The target is RNA 2',3'-cyclic phosphodiesterase from Amycolatopsis.

Target sequence: MTLFSALIPPDRVLDQVAAALGTPGGEGFRWSPREDWHVTLGFYGADDPAGRGDWLAGRLAGAGPLDLRLEKAATFPGVLWLSVSGTGLHELALRAGAESEGRPYVAHLTLARFPRDRPDAASAWEERLAGFTSETWTATEAVLMSSDREQGVSRYRVIRSYALNHARD

Starting binder sequence: NDELDELEQEFENELNNLLSEFMYAYRDYRRAQANRGDDDRASRRAGRYAEAYYRRMMREYDRMFQRYEDRMREARRRQ

Predicted structure:
């Protein structure tokens, strides 16, 4: 079971993203469906959900809520994403195991993948979303998710939730 | 088809695992590009390092994507 931890923006923020996108399109673009939109904290790969779930509970113990905002779109070759900002977000990701293998953490919400040989189409979307800023929301829970296709309906499934309310254990 | 769906999910998991590092290299590269007008030797050295790192990460992305494409093509041939 492939596991990762994430924050999921509330529906009103996802509505703002959907409104800014309008009708997503473009030759060769593979758009992430709205039900899959998330902000990854840590990626664990193939792992035991009970054991990883208990480990994450310990790592997040005492963590409090965070004020977050989605910001302008950006690209690198092949991927379109929204930037994410918020005081304490990087520290929360570190608690969740980000950078444990030395890889730097960059908070983001992936919108689409696209052919690397179509930079003009990607630039058009980046320009269209250059002024996008969501409302600020308070993240009050983190989730452990699986990304396996065993269910057939959704690529991602919430395994366990963790309140971000300063509680320890 | 189940095999094609599994290959796609494997690629997406691998990409998600590395995506922050790809984005970090890109942001570092973009920051260095914004400072390209600086004549100071340290800034030029930092810019060359950032560009080299970004290009190495993009080569890693290309290898990952090429492996995925090759596996998809082979899987389609067996149908």
């Amino acid at each position: 079971m492939t596991l990762f931890s994430a924050l999921i923006p509330p529906d009103r923020v996802l509505d703002q993203v959907a409104a800014a996108l309008g009708t997503p399109g473009g030759e060769g673009f593979r758009w992430s469906p709205r039900e899959d939109w998330h902000v990854t904290l840590g990626f664990y790969g193939a792992d035991d959900p009970a054991g990883r779930g208990d480990w994450l509970a310990g790592r997040l113990a005492g963590a409090g809520p965070l004020d977050l905002r989605l910001e302008k779109a950006a690209t690198f070759p092949g991927v379109l994403w929204l930037s994410v900002s918020g005081t304490g977000l990087h520290e929360l990701a570190l608690r969740a195991g980000a950078e444990s293998e030395g890889r730097p953490y960059v908070a983001h919400l992936t919108l689409a993948r696209f052919p690397r040989d179509r930079p003009d189409a990607a630039s058009a979307w980046e320009e269209r979303l250059a002024g996008f800023t969501s409302e600020t929301w308070t993240a009050t829970e983190a989730v452990l998710m699986s990304s396996d296709r065993e269910q057939g309906v959704s690529r991602y499934r919430v395994i366990r939730s963790y309140a971000l309310n300063h509680a320890r254990d | 088809n189940d095999e094609l769906d599994e290959l796609e999910q494997e690629f997406e998991n691998e990409l998600n695992n590395l995506l922050s590092e790809f984005m970090y290299a890109y942001r570092d590269y973009r920051r260095a590009q914004a400072n390209r007008g600086d004549d100071d030797r340290a800034s030029r050295r930092a810019g060359r390092y950032a560009e080299a790192y970004y290009r190495r990460m993009m080569r890693e992305y290309d290898r990952m994507f090429q492996r995925y494409e090759d596996r998809m093509r082979e899987a389609r041939r067996r149908q």

All structures and binding effects described here come from computed predictions, not from measurements.

If asparagine 13 to aspartate is introduced into the binder's first helix, binding is predicted to improve. Asn13 hydrogen-bonds to the target's Thr2 and Ser147. Asp13 keeps the bond to Thr2, loses the other and settles against Phe43, while the binder's Asp5 reaches the target's Glu150. A negative charge may suit this arginine-rich surface, though the contacts offer no clear cause. The edit is kept.

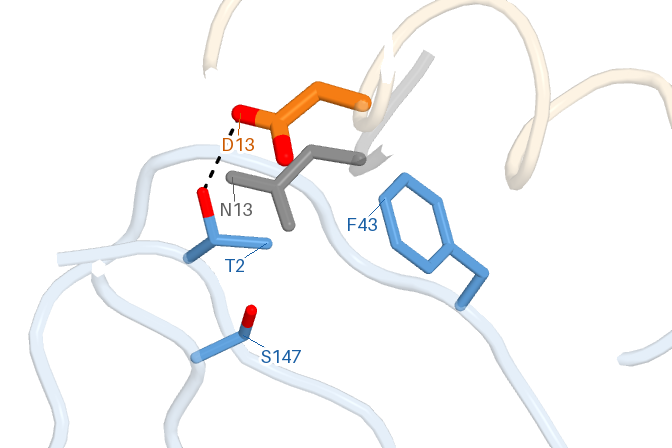
Asparagine 13 to aspartate beside Thr2, Phe43 and Ser147, with the old side chain gray, the new one orange and target residues blue. Here and below, any dashes link polar atoms that lie close in one sampled model; the description keeps to bonds found in a majority of the models.

Tyrosine 61 to alanine, in the second helix, makes predicted binding far weaker than in the best design so far. Tyr61 lies against the target's Arg116, whereas the alanine variant has no reliable docked arrangement. A methyl group presumably cannot replace the broad face of the ring.

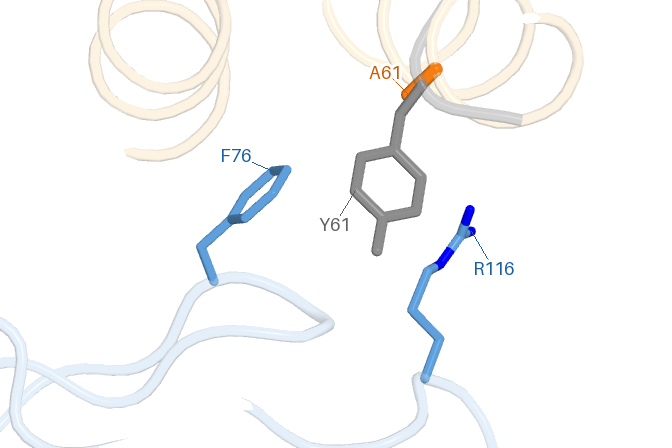
Tyrosine 61 to alanine, overlaid on the earlier design's pose, near the target's Phe76 and Arg116.

The next step pairs phenylalanine 11 to tyrosine with asparagine 17 to glycine, and I'd call the pair a predicted winner. Neither ring at position 11 touches the target consistently, and Gly17 only grazes the target's Phe43, where Asn17 rested. The binder's Tyr61 gains contact with the target's Phe76, which may help, but neither edit can be credited alone. Both are carried forward.

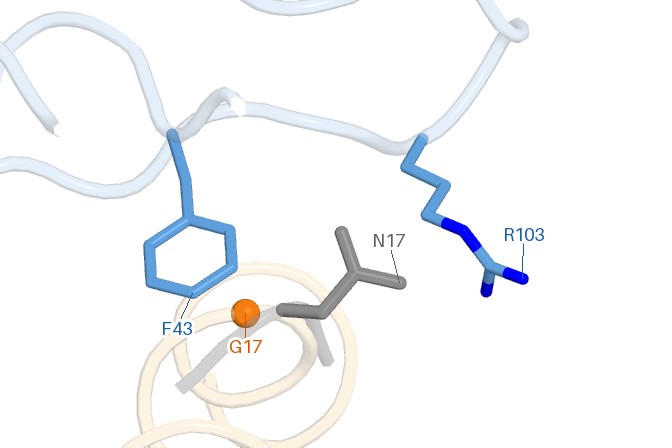
Asparagine 17 to glycine, with the target's Phe43 and Arg103.

After glutamine 9 to tryptophan, the computed affinity is about the same. Gln9 rests on the target's Arg149. The indole spreads across Asp148, Arg149 and Arg155 and hydrogen-bonds to Ser147, but the binder's Ser20 and Met58 lose packing elsewhere. Gains and losses may cancel, and Gln9 stays.

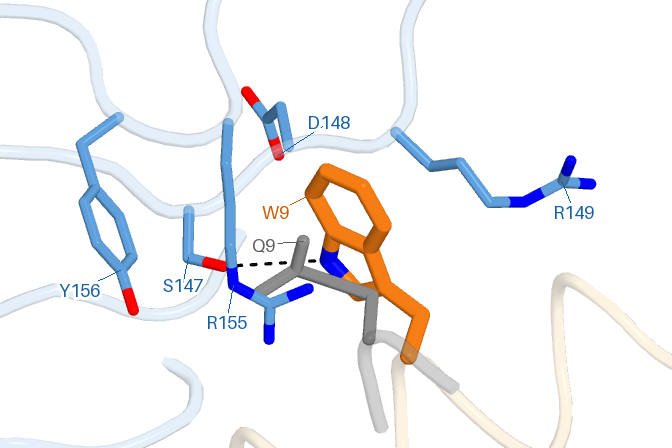
Glutamine 9 to tryptophan among the target's Ser147, Asp148, Arg149, Arg155 and Tyr156.

If tyrosine 26 to arginine is introduced, binding is expected to weaken sharply. Tyr26, on the first helix, covers the target's Phe76 and Pro77; with arginine, the binder cannot be placed with confidence. A flexible, charged chain is probably a poor partner for these nonpolar rings.

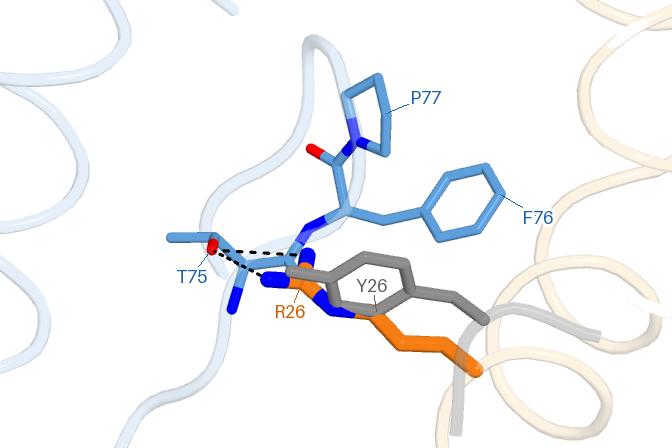
Tyrosine 26 to arginine beside the target's Thr75, Phe76 and Pro77.

Tyrosine 61 to isoleucine makes modelled binding much weaker. In the best design so far, Tyr61 touches the target's Phe76 and Arg116 and hydrogen-bonds to the backbone of Pro77. Isoleucine, like alanine, yields no dependable pose. Hydrophobicity alone seems insufficient here without tyrosine's reach, flat ring or hydroxyl.

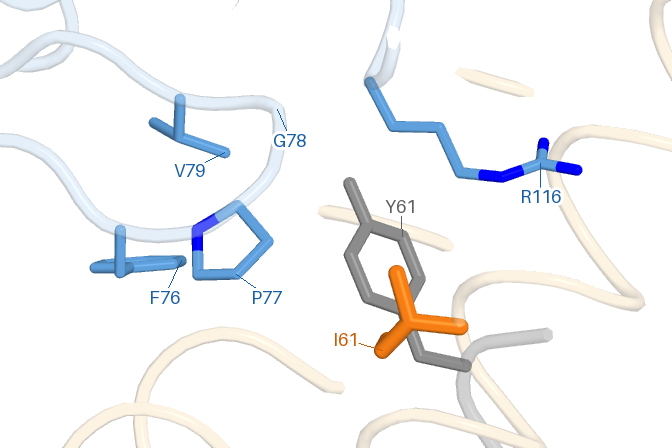
Tyrosine 61 to isoleucine, with the target's Phe76, Pro77, Gly78, Val79 and Arg116.

I'd call methionine 23 to leucine a winner for predicted binding. Met23 nestles against the target's Trp81, Val106 and His108, and Leu23 keeps these partners while adding Phe76. Elsewhere the binder's Tyr11 meets the target's Arg113, and its Ser20 loses packing against Val106. The branched, less flexible side chain plausibly fits this largely nonpolar patch better. Leu23 is retained.

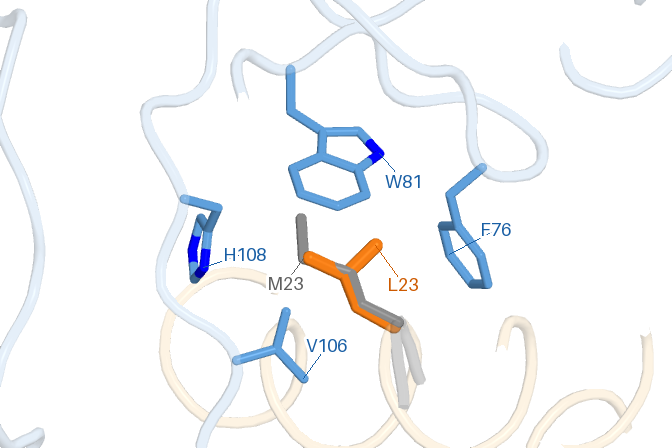
Methionine 23 to leucine among the target's Phe76, Trp81, Val106 and His108.

After asparagine 16 to histidine, the predicted affinity is essentially unchanged. Asn16 lies on the target's Phe43 and hydrogen-bonds to Tyr156. His16 stays on Phe43, adds Phe4 and bonds to His38 and Thr40 instead. This looks like an even exchange of polar partners, and Asn16 remains.

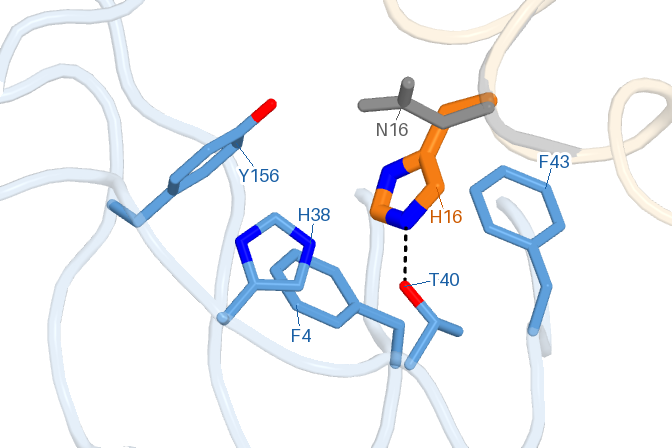
Asparagine 16 to histidine near the target's Phe4, His38, Thr40, Phe43 and Tyr156.

If aspartate 2 to alanine, tyrosine 61 to aspartate and arginine 76 to proline are introduced together into the binder, binding is predicted to weaken greatly. Position 2 has no lasting target contact either way. Proline removes a positive charge near the target's Arg30 but may disrupt the second helix. Asp61 forms a salt bridge with the target's Arg116 while giving up Phe76 and Pro77. Losing the tyrosine is a likely cause, given the earlier replacements, but this step cannot separate the edits.

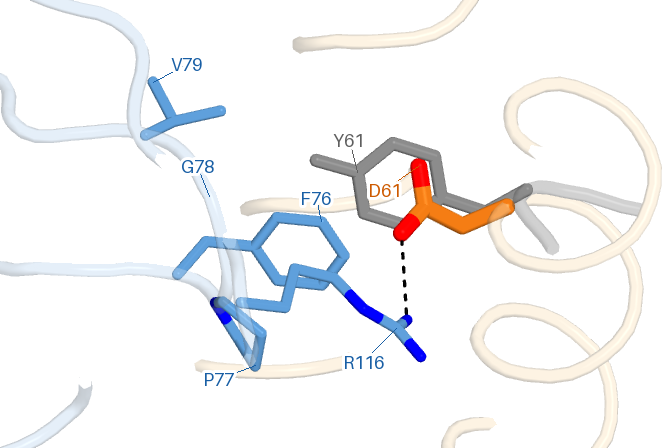
Tyrosine 61 to aspartate, with the target's Phe76, Pro77, Gly78, Val79 and Arg116.

Leucine 19 to glutamate makes predicted binding weaker. Leu19 sits against the target's Phe76, Val79 and His108. Glu19 hydrogen-bonds to His108 and Thr110 and pairs with Arg113, but leaves Phe76 and Val79, and the binder's Glu8 loses its own salt bridge to Arg113. The new bonds apparently do not repay the lost nonpolar contact and the cost of stripping water from a charge.

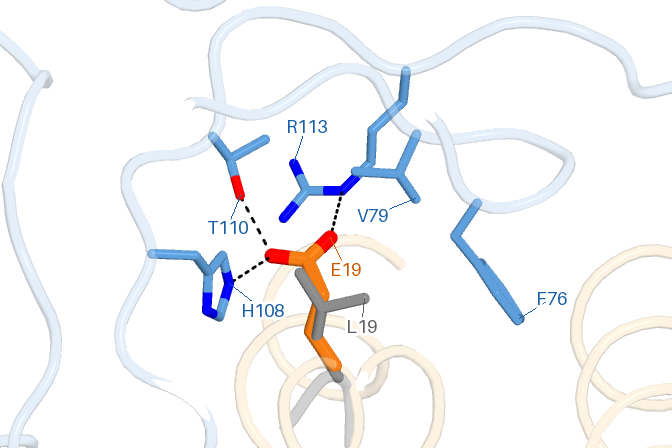
Leucine 19 to glutamate among the target's Phe76, Val79, His108, Thr110 and Arg113.

As for serine 20 to tryptophan, I'd call it a heavy loser in the predictions. Ser20 tucks against the target's Tyr105 and hydrogen-bonds to the backbone of Val106. Trp20 keeps Tyr105 and reaches Thr40, Leu41, Gly42 and Ala98, but forfeits that bond, and the binder's Leu19 slips off the target's Phe76. The bulky ring may be nudging the helix out of place.

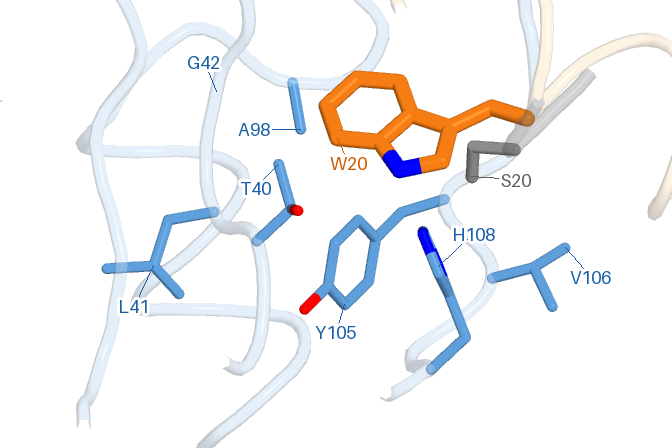
Serine 20 to tryptophan, with the target's Thr40, Leu41, Gly42, Ala98, Tyr105, Val106 and His108.

After leucine 19 to asparagine, the expected affinity is far lower. Leucine's contacts with the target's Phe76, Val79 and His108 give way to a complex too uncertain to interpret. Both polar replacements thus point to a preference for a hydrophobic side chain, with glutamate perhaps cushioned by its salt bridge.

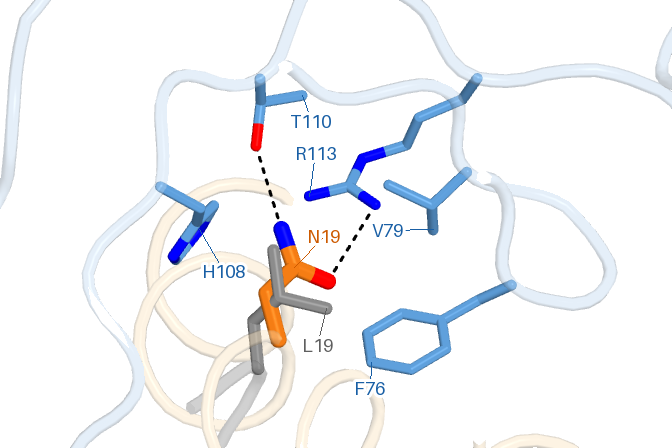
Leucine 19 to asparagine near the target's Phe76, Val79, His108, Thr110 and Arg113.

If leucine 23 to isoleucine is introduced, modelled binding stays about the same. Both isomers touch the target's Phe76, Trp81, Val106 and His108, suggesting that the patch accepts either branching pattern. The binder's Gln9 and Asp13 gain polar contacts with the target's Arg155 to no evident benefit, so Leu23 stays.

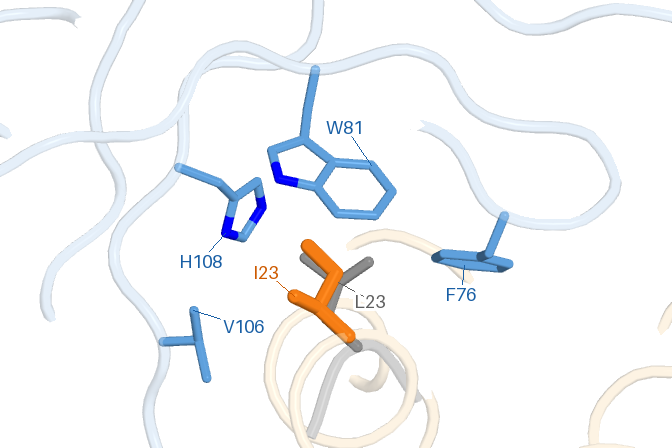
Leucine 23 to isoleucine among the target's Phe76, Trp81, Val106 and His108.

Serine 20 to glutamine makes computed binding far weaker. Gln20 preserves serine's contact with the target's Tyr105 and its bond to the Val106 backbone, so the local contacts do not explain the drop. Farther away, the binder's Glu8 and Tyr11 let go of the target's Arg113. Taken with tryptophan, this suggests that size matters here, even when the hydrogen bond survives.

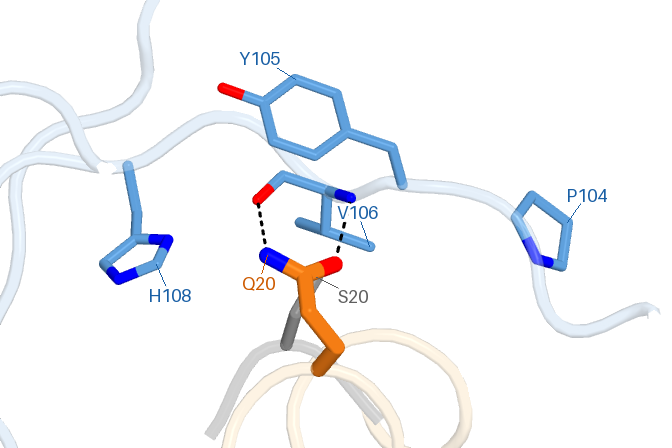
Serine 20 to glutamine beside the target's Pro104, Tyr105, Val106 and His108.

Another step combines glutamate 12 to aspartate, leucine 15 to phenylalanine and glutamine 33 to leucine, and I'd call the set a predicted winner. Glu12 forms salt bridges with the target's Arg113 and Arg155; the shorter Asp12 pairs with Arg113 and Arg30. Leu15 touches only Arg113, whereas Phe15 also reaches Phe76 and Val79, as the binder's Leu19 yields its contact with Phe76. Position 33 makes no persistent contact before or after. Extra aromatic packing is an attractive explanation, but no edit is tested alone. All three are kept.

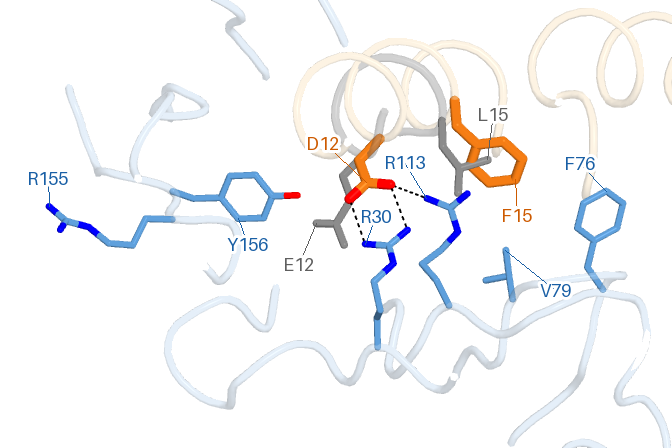
Glutamate 12 to aspartate and leucine 15 to phenylalanine, with the target's Arg30, Phe76, Val79, Arg113, Arg155 and Tyr156.

This gives the best design overall, predicted to bind far better than the starting one. It carries Tyr11, Asp12, Asp13, Phe15, Gly17, Leu23 and Leu33.

Final binder sequence: NDELDELEQEYDDEFNGLLSEFLYAYRDYRRALANRGDDDRASRRAGRYAEAYYRRMMREYDRMFQRYEDRMREARRRQ

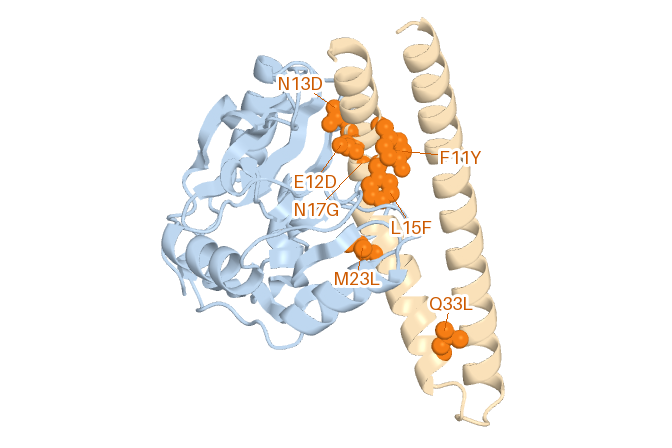
The whole final complex, with the target pale blue, the binder pale orange and side chains that differ from the start as orange spheres.

The predictions favor a binder that surrounds the target's Phe76 and its neighbors with nonpolar and aromatic side chains. That means tyrosine at binder positions 26 and 61, leucine at 19, and leucine or isoleucine at 23. Phe22 and Met58 also line this patch, untested, as does Phe15, tested only in combination. Position 20 does best with a small serine bonded to the target's Val106 backbone.

Around this core, aspartate is favored at 13, and the binder's Glu8, Asp12, Glu21 and Asp62 meet the target's arginines, although those salt bridges are not tested individually. Positions 9 and 16 tolerate the larger rings tried, without gain. The predictions argue against replacing either key tyrosine, making position 19 polar or enlarging position 20, even where the replacement offers new contacts.